The target is replication factor A protein 3 from Mucorales, possibly just one domain of it: MDKPTPRINSSLREKYIGQTVRVIGKLVSLSGDTAVLESTDNGQILVHVNGESRWGTDYIEVIGQVEPDFTLKEFKTTNLGNDFS

The starting binder is an antibody Fv: VH: DVQLQESGPSLVKPSQTLSLTCSVTGDSIRYGIWSWIRKFPGNRLEYMGYVYSAEHIEYNPSLKSRISITRDTSKNQYYLDLNSVTTEDTATYYCANFYLKYWGQGTLVTVSA VL: DIVLTQSPATLSVTPGNSVSLSCRASQSVRNFLHWYQQKSHESPRLLIKFATSLESGIPSRFSGSGSGTDFTLSINSVETEDFGMYFCQQSSSFPFTFGGGTKLEIK

Predicted starting complex, target first:
Amino acid sequence: MDKPTPRINSSLREKYIGQTVRVIGKLVSLSGDTAVLESTDNGQILVHVNGESRWGTDYIEVIGQVEPDFTLKEFKTTNLGNDFS
Amino acid sequence: DVQLQESGPSLVKPSQTLSLTCSVTGDSIRYGIWSWIRKFPGNRLEYMGYVYSAEHIEYNPSLKSRISITRDTSKNQYYLDLNSVTTEDTATYYCANFYLKYWGQGTLVTVSA
Amino acid sequence: DIVLTQSPATLSVTPGNSVSLSCRASQSVRNFLHWYQQKSHESPRLLIKFATSLESGIPSRFSGSGSGTDFTLSINSVETEDFGMYFCQQSSSFPFTFGGGTKLEIK
Repeated sequence: MDKPTPRINSSLREKYIGQTVRVIGKLVSLSGDTAVLESTDNGQILVHVNGESRWGTDYIEVIGQVEPDFTLKEFKTTNLGNDFS
Repeated sequence: DVQLQESGPSLVKPSQTLSLTCSVTGDSIRYGIWSWIRKFPGNRLEYMGYVYSAEHIEYNPSLKSRISITRDTSKNQYYLDLNSVTTEDTATYYCANFYLKYWGQGTLVTVSA
Repeated sequence: DIVLTQSPATLSVTPGNSVSLSCRASQSVRNFLHWYQQKSHESPRLLIKFATSLESGIPSRFSGSGSGTDFTLSINSVETEDFGMYFCQQSSSFPFTFGGGTKLEIK
């Protein structure tokens, strides 16, 4: 049985390098294969998106791997709507 | 609170390299995205680029062959180098965070023979 | 590059009156459109983010509307401290770009 994917914010990325995590954030930029999310702690996370993701709302959950430079390599996104608390 | 401060020369000769430093206090630059913007005479603003890490830097294509943005996390500073300047590079240069909420005070750089 | 066209270039107003400033994008920027004020000898100041969200500390007489390509900054009952330059900026596509600005001045 696989362990649950941890949910982290931007400040915890260093602790989870190499691991798959989930991050909730507000989409602040999406250009080409790069997105920027504002995490719940107001830190900015650069996300390397895959070409199949559909980013349709302001608030997104991203499942991805934390890279050594704190970039998140995205595996999956889930749209959370345009008003999230 | 986060504060940014530009420093560097106010006068640069054509063909030289313009080099500026942004000093950041109140937050670590290690975890964020940091920008350079310039404002030309006549109120035109240009987003020059940003740095996130050694592996993730974006430059405005109009400047790509001339611009370098780097950082030093131990000094909590990041830098702009603009090579081969001309008088058309005369502008007020700002450092700012990615959202452009926190801005430095700006530094006027004049390129003149 | 996405071009942002601001109009009018200059807007003269008597304090107490209300104004609207336009920003039109050359292609859709969704809601990734932000508004800044810049007074003489100051750095730009963020007013509105994501087309409609008022930044903390900004007076409620400022508001933003629009999505896609057509955006409006509204100032209800202009005050003397509101005079200066106003810029829109998009973060939808790199390179991020600014509008040419609207100068708000006393009539």

The site centres on target strands carrying Val28, Val36 and Leu46. The heavy chain reaches toward Arg13, Glu14 and Asp69 to Thr71, while the light chain follows Lys26 to Ser31 and meets Asp58.

All structures and outcomes here are computed predictions, not laboratory measurements. Numbering runs sequentially along each chain. Binder residues are marked heavy or light, and unmarked residues belong to the target. Each variant is built on the baseline, the best design so far.

## Heavy Y50T and Y99F

Q: Heavy Tyr50 grazes Thr34 and Leu46, while heavy Tyr99 rests against Val28, Glu38 and Gln44 and hydrogen-bonds to Glu38. Is binding preserved with heavy Y50T and Y99F?

A: No, predicted binding is reduced. No reliable pose emerges. Losing the hydroxyl that bonds to Glu38 may contribute, but the mutations cannot be separated.

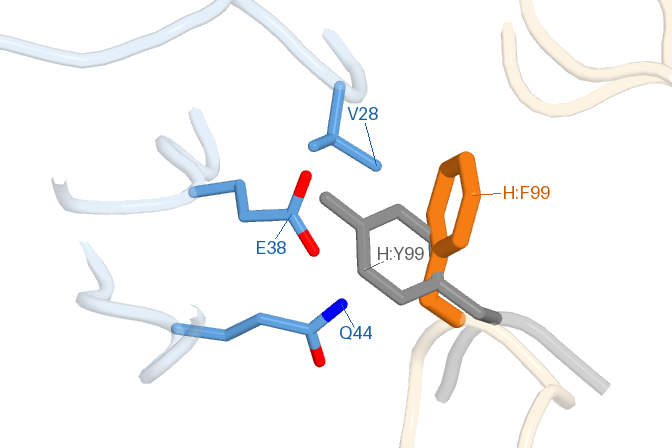
Heavy Y99F, old side chain gray and new orange, with target Val28, Glu38 and Gln44 in blue. Dashes in these pictures mark polar contacts in a single prediction; the discussion ignores those that don't recur across predictions.

## Heavy R30S and S53T, light R30S

Q: Heavy Arg30 salt-bridges Glu14, heavy Ser53 hydrogen-bonds to Asp69, and light Arg30 bonds to the Trp55 backbone. With these mutated, is binding tighter, looser or the same?

A: Much looser, by prediction. The binder has no dependable placement, so contacts cannot show which change matters.

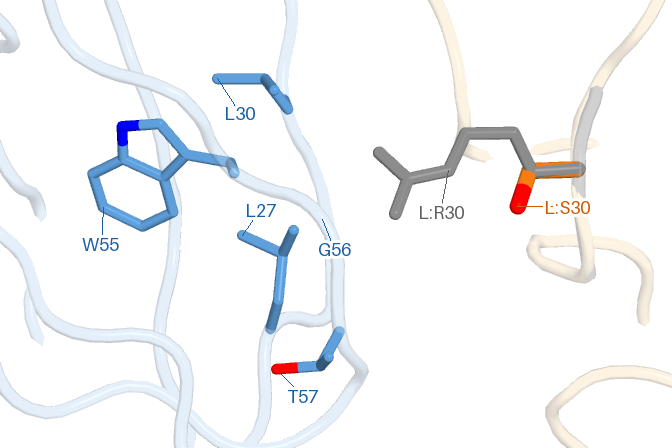
Light R30S, overlaid on the earlier pose, near Trp55, Gly56 and Thr57.

## Heavy R30T and F98L

Q: Heavy Arg30 pairs with Glu14, and heavy Phe98 covers Val28, Ser29 and Val36. What do heavy R30T and F98L do to binding?

A: They greatly weaken predicted binding. The pose is again uncertain. Leucine may cover the valines less well than a broad ring, though the salt bridge is removed too.

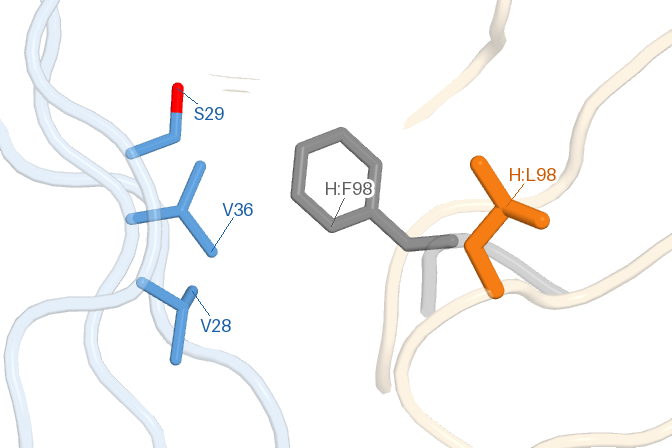
Heavy F98L, overlaid on the earlier pose, with Val28, Ser29 and Val36.

## Heavy Y31L and Y99T, light F32R

Q: Heavy Tyr31 contacts Arg13, Glu14 and Phe70, heavy Tyr99 bonds to Glu38, and light Phe32 leans on Leu27. After these mutations, does the binder attach better?

A: Yes, it is predicted to attach better, and this becomes the baseline. Light Arg32 adds a salt bridge to Asp58 and a hydrogen bond to the Leu27 backbone. Heavy Leu31 loses the Glu14 bond, and heavy Thr99 retains only Gln44. The new charge pair plausibly outweighs these losses, though it is not tested alone.

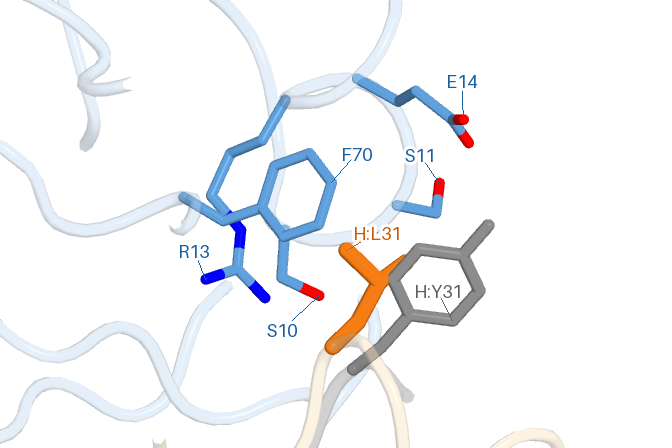
Heavy Y31L beside Arg13, Glu14 and Phe70.

## Heavy L31M and Y52K

Q: Heavy Leu31 touches Arg13 and Phe70. Heavy Tyr52 lies against Leu46 and hydrogen-bonds to Arg13 and the Phe70 and Thr71 backbone. Is binding preserved with heavy L31M and Y52K?

A: Yes, predicted binding is essentially preserved, and the baseline stays. Heavy Met31 keeps the same contacts. Heavy Lys52 retains Leu46 and bonds to the Asp69 backbone, a gain perhaps offset by repulsion from Arg13.

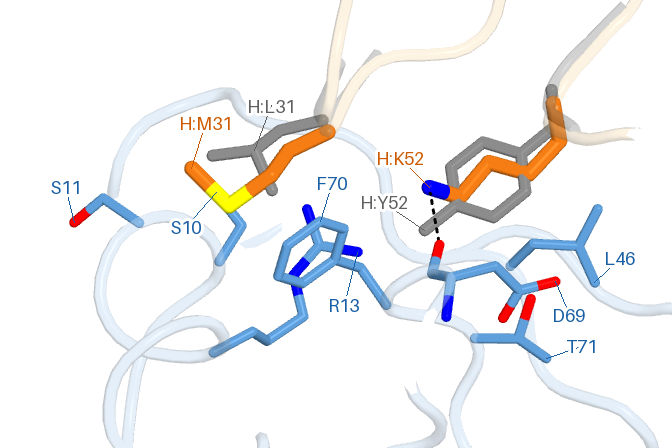
Heavy Y52K and L31M with Arg13, Leu46, Asp69 and Phe70.

## Heavy Y52L and H56S, light R30L

Q: Heavy Tyr52 and heavy His56 both meet Leu46 and Thr71, the latter also bonding to Asp69, while light Arg30 now only brushes Trp55 and Gly56. Is this variant tighter, looser or the same?

A: About the same in the prediction, so it is not kept. Heavy Leu52 holds Leu46, heavy Ser56 bonds to Asp69, and light Leu30 makes no lasting contact. The tyrosine's hydrogen bonds appear dispensable.

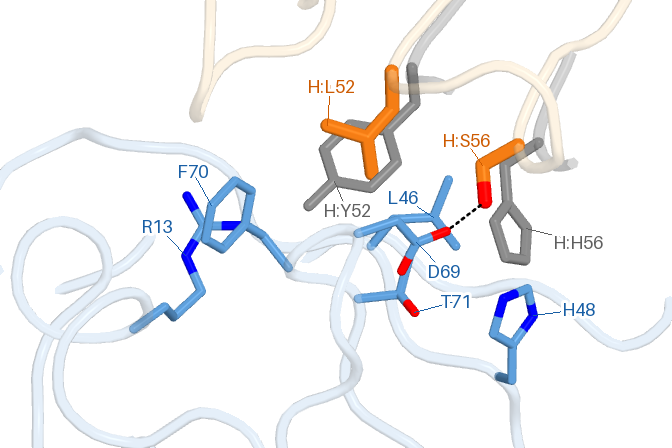
Heavy Y52L and H56S near Leu46, Asp69 and Thr71.

## Heavy E55A, light F50Y

Q: Heavy Glu55 sits near the like-charged Asp69, and light Phe50 covers Lys26 and Val28. What do heavy E55A and light F50Y do to binding?

A: Nothing notable: computed binding holds steady, as does the baseline. Alanine removes the repulsion, but light Tyr50 loses Val28, and light Ser91 loses its bond to that residue's backbone. The effects may cancel.

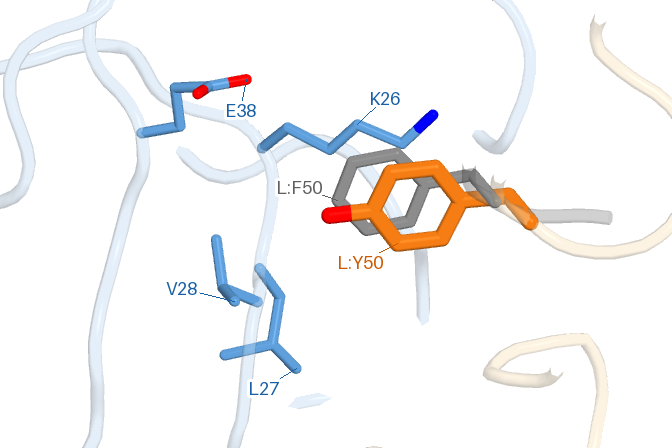
Light F50Y with Lys26, Val28 and Glu38.

## Heavy Y52H

Q: Heavy Tyr52 spans Arg13, Leu46, Phe70 and Thr71. Does the binder attach better after heavy Y52H alone?

A: Yes, modelled binding improves, and the mutation is kept. Heavy His52 rests on Leu46 and bonds to the Asp69 backbone. Elsewhere, heavy Ile33 reaches Leu46 and light Lys49 pairs with Glu38, while heavy His56 loses its Thr71 bond. Histidine may supply the bond lysine made without placing a full positive charge beside Arg13.

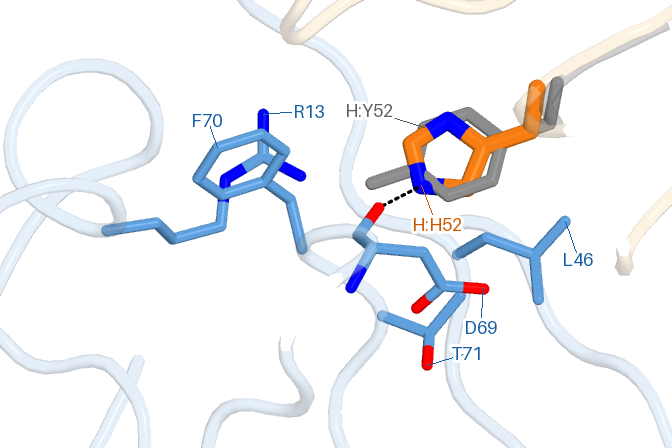
Heavy Y52H among Arg13, Leu46, Asp69 and Phe70.

## Heavy E55R, light S92I

Q: Heavy Glu55 remains near Asp69, and light Ser92 only skims Leu30. Is binding preserved with heavy E55R and light S92I?

A: Preserved and improved, by prediction, giving a new baseline. Light Ile92 forms a backbone-to-backbone hydrogen bond with Leu30, and light Arg30 regains its Trp55 bond. Heavy Arg55 hardly contacts Asp69. Relieved repulsion and a better-seated light loop could both contribute.

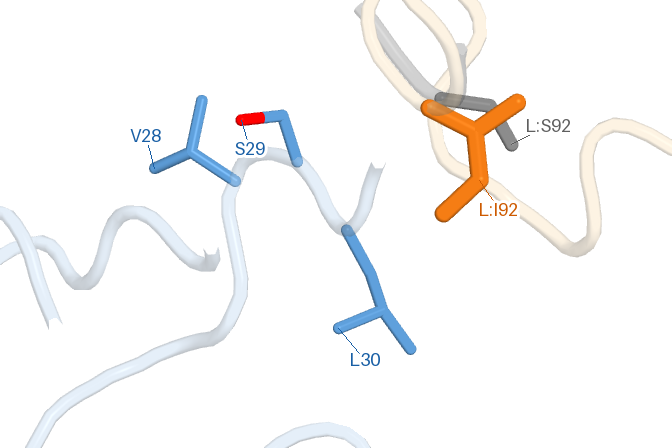
Light S92I alongside Val28, Ser29 and Leu30.

## Heavy I33W, light N31E

Q: Heavy Ile33 nestles against Val36 and Leu46, and light Asn31 hydrogen-bonds to Asp58. What is the verdict on heavy I33W with light N31E: tighter, looser or the same?

A: Predicted binding is far looser. No trustworthy pose remains. Tryptophan may be too bulky here, and glutamate may repel Asp58.

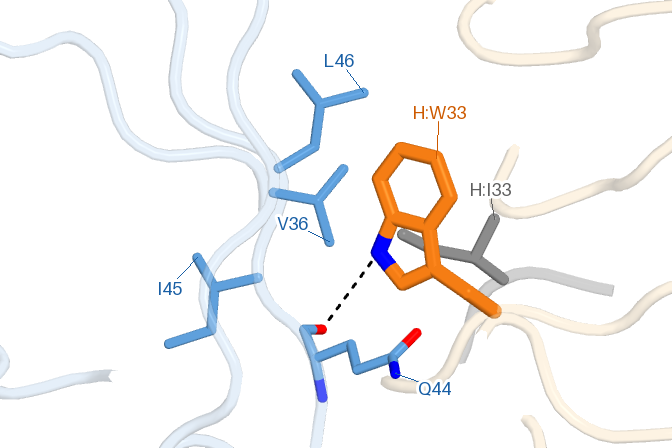
Heavy I33W with Val36, Gln44 and Leu46.

## Light I92V and S93Y

Q: Light Ile92 bonds to the Leu30 backbone, and light Ser93 grazes Leu30 and Ser31. What do light I92V and S93Y do to binding?

A: They weaken computed binding. Light Val92 loses the backbone bond, light Tyr93 finds no stable partner, and light Phe94 loses its bond to Ser31. Heavy Arg55 gains Glu67 and Thr71, apparently too little to compensate for the loosened loop.

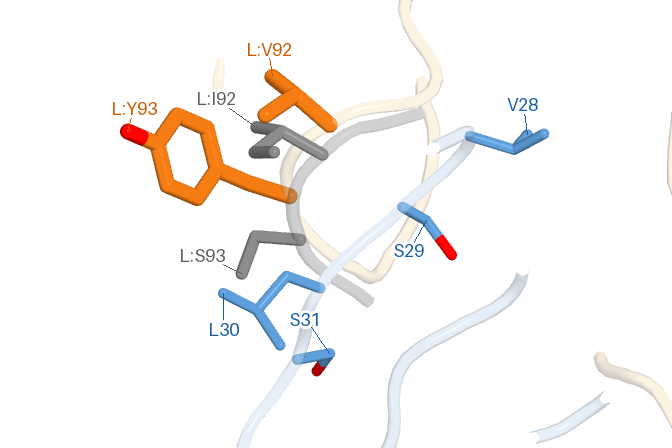
Light I92V and S93Y beside Val28 through Ser31.

## Light R32Y and S53D

Q: Light Arg32 engages Leu27 and Asp58, while light Ser53 brushes Lys26. Does the binder attach better after light R32Y and S53D?

A: No, it is predicted to attach far less well. Light Tyr32 keeps Leu27 and touches Val28, but the Asp58 salt bridge disappears, along with the light chain's bonds to Trp55 and Leu30. Light Asp53 still only brushes Lys26. The lost charge pair is the likelier cause.

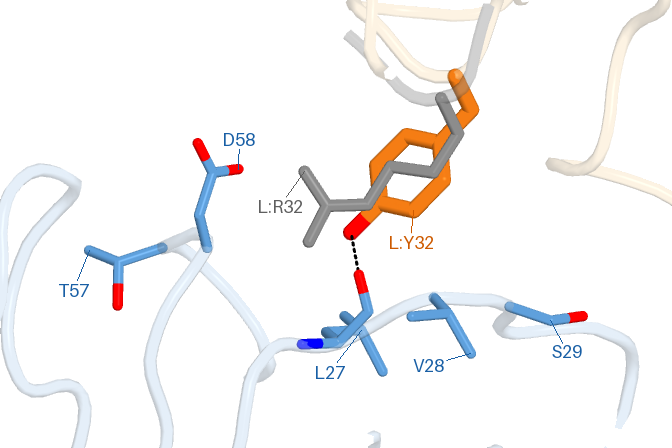
Light R32Y near Leu27, Val28 and Asp58.

## Light I92Y

Q: Light Ile92 pairs its backbone with that of Leu30. Is binding preserved in the light I92Y variant?

A: No, modelled binding is reduced. Light Tyr92 merely skims Ser29 and Leu30. Serine, valine and tyrosine all lack the backbone bond here, suggesting that isoleucine's shape positions the loop to make it.

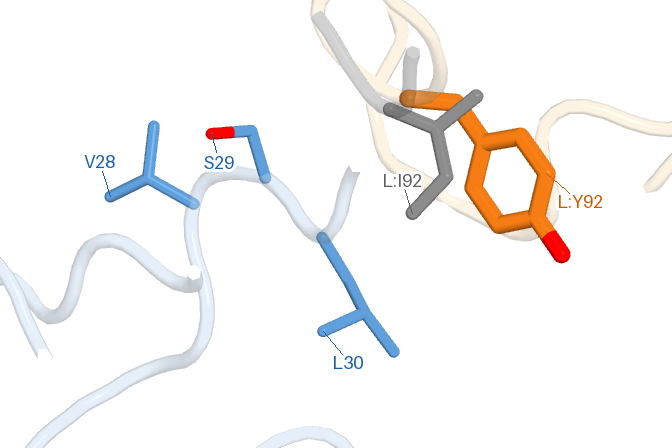
Light I92Y with Val28, Ser29 and Leu30.

## Heavy A54P, light S93T

Q: Heavy Ala54 has no consistent target contact, and light Ser93 sits at the edge of Leu30 and Ser31. Do heavy A54P and light S93T make binding tighter, looser or the same?

A: Tighter, by prediction, and both join the baseline. Neither residue gains a contact, so the interface does not explain the result. Proline or threonine might steady its loop.

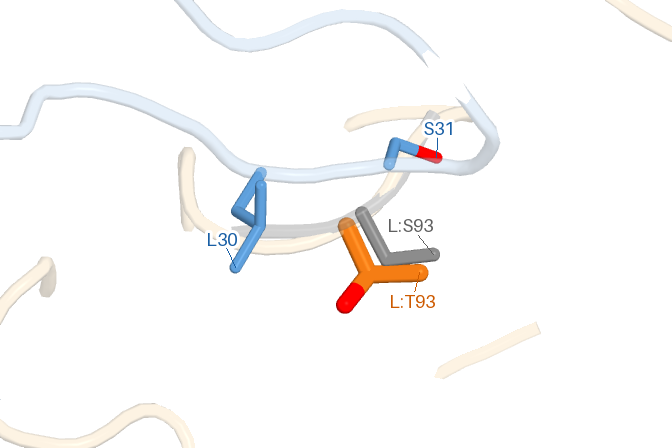
Light S93T next to Leu30 and Ser31.

## Heavy R30T and L31G

Q: Heavy Arg30 salt-bridges Glu14, heavy Leu31 lies against Arg13, and both touch Phe70. What do heavy R30T and L31G do to binding?

A: Little: predicted binding holds steady, and the baseline stays. Heavy Thr30 keeps Phe70, heavy Gly31 keeps a backbone bond to Arg13, and heavy His52 gains Phe70 and Thr71. The salt bridge seems optional, which points toward heavy F98L in the earlier pairing with heavy R30T, although the background differs.

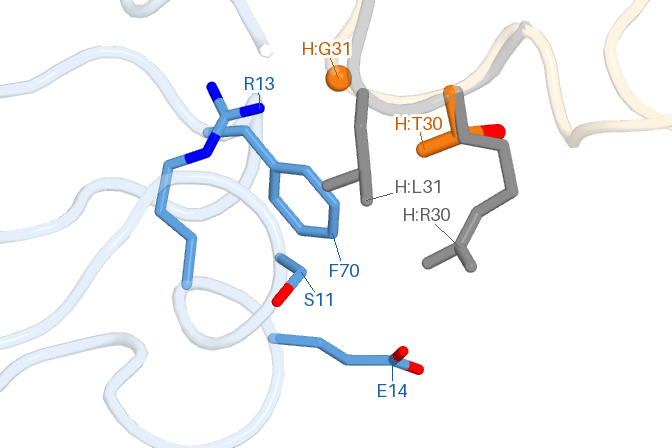
Heavy L31G and R30T with Arg13, Glu14 and Phe70.

## Light S91M

Q: Light Ser91 hydrogen-bonds to the Val28 backbone. Does the binder attach better after light S91M?

A: No, it is expected to attach about as before, and serine stays. Light Met91 presses against Val28 instead, apparently an even trade of hydrogen bond for nonpolar contact.

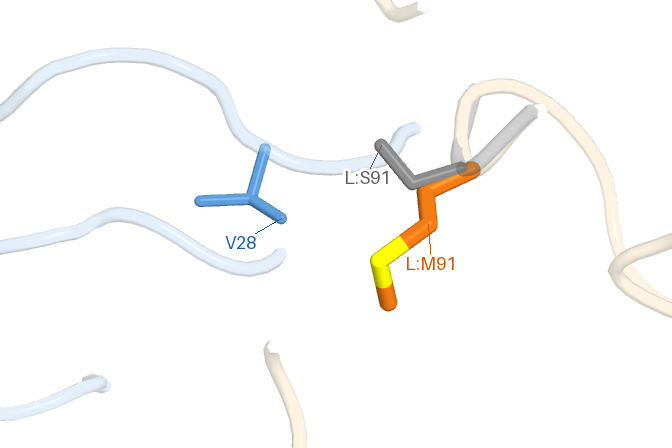
Light S91M beside Val28.

## What this target wants

The best design carries heavy Y31L, Y52H, A54P, E55R and Y99T with light F32R, S92I and S93T, and is predicted to bind far better than the start.

Its sequence is: VH: DVQLQESGPSLVKPSQTLSLTCSVTGDSIRLGIWSWIRKFPGNRLEYMGYVHSPRHIEYNPSLKSRISITRDTSKNQYYLDLNSVTTEDTATYYCANFTLKYWGQGTLVTVSA VL: DIVLTQSPATLSVTPGNSVSLSCRASQSVRNRLHWYQQKSHESPRLLIKFATSLESGIPSRFSGSGSGTDFTLSINSVETEDFGMYFCQQSITFPFTFGGGTKLEIK

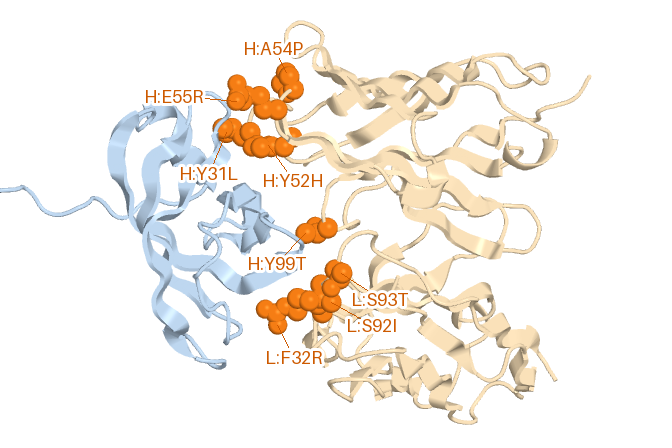
The final complex, target pale blue and binder pale orange, with side chains changed from the start as orange spheres.

The predictions favor a hydrophobic centre, with heavy Ile33, heavy Phe98 and light Phe50 covering Val28, Val36 and Leu46. Beside it, they favor light Arg32 and light Asn31 as positive and neutral partners for Asp58, and light Ile92 for backbone pairing with Leu30. Near Asp69, they favor compact polar side chains, especially heavy His52, the only improvement isolated by a single mutation. Heavy Pro54 and light Thr93 are favored together, for unclear reasons.

Heavy positions 30 and 31 and light position 91 appear more forgiving. The predictions argue against tyrosine at light 92 and, less certainly because these mutations come in combinations, against extra bulk at heavy 33, losing the ring at heavy 98, an acid at light 31, and removing the positive charge facing Asp58.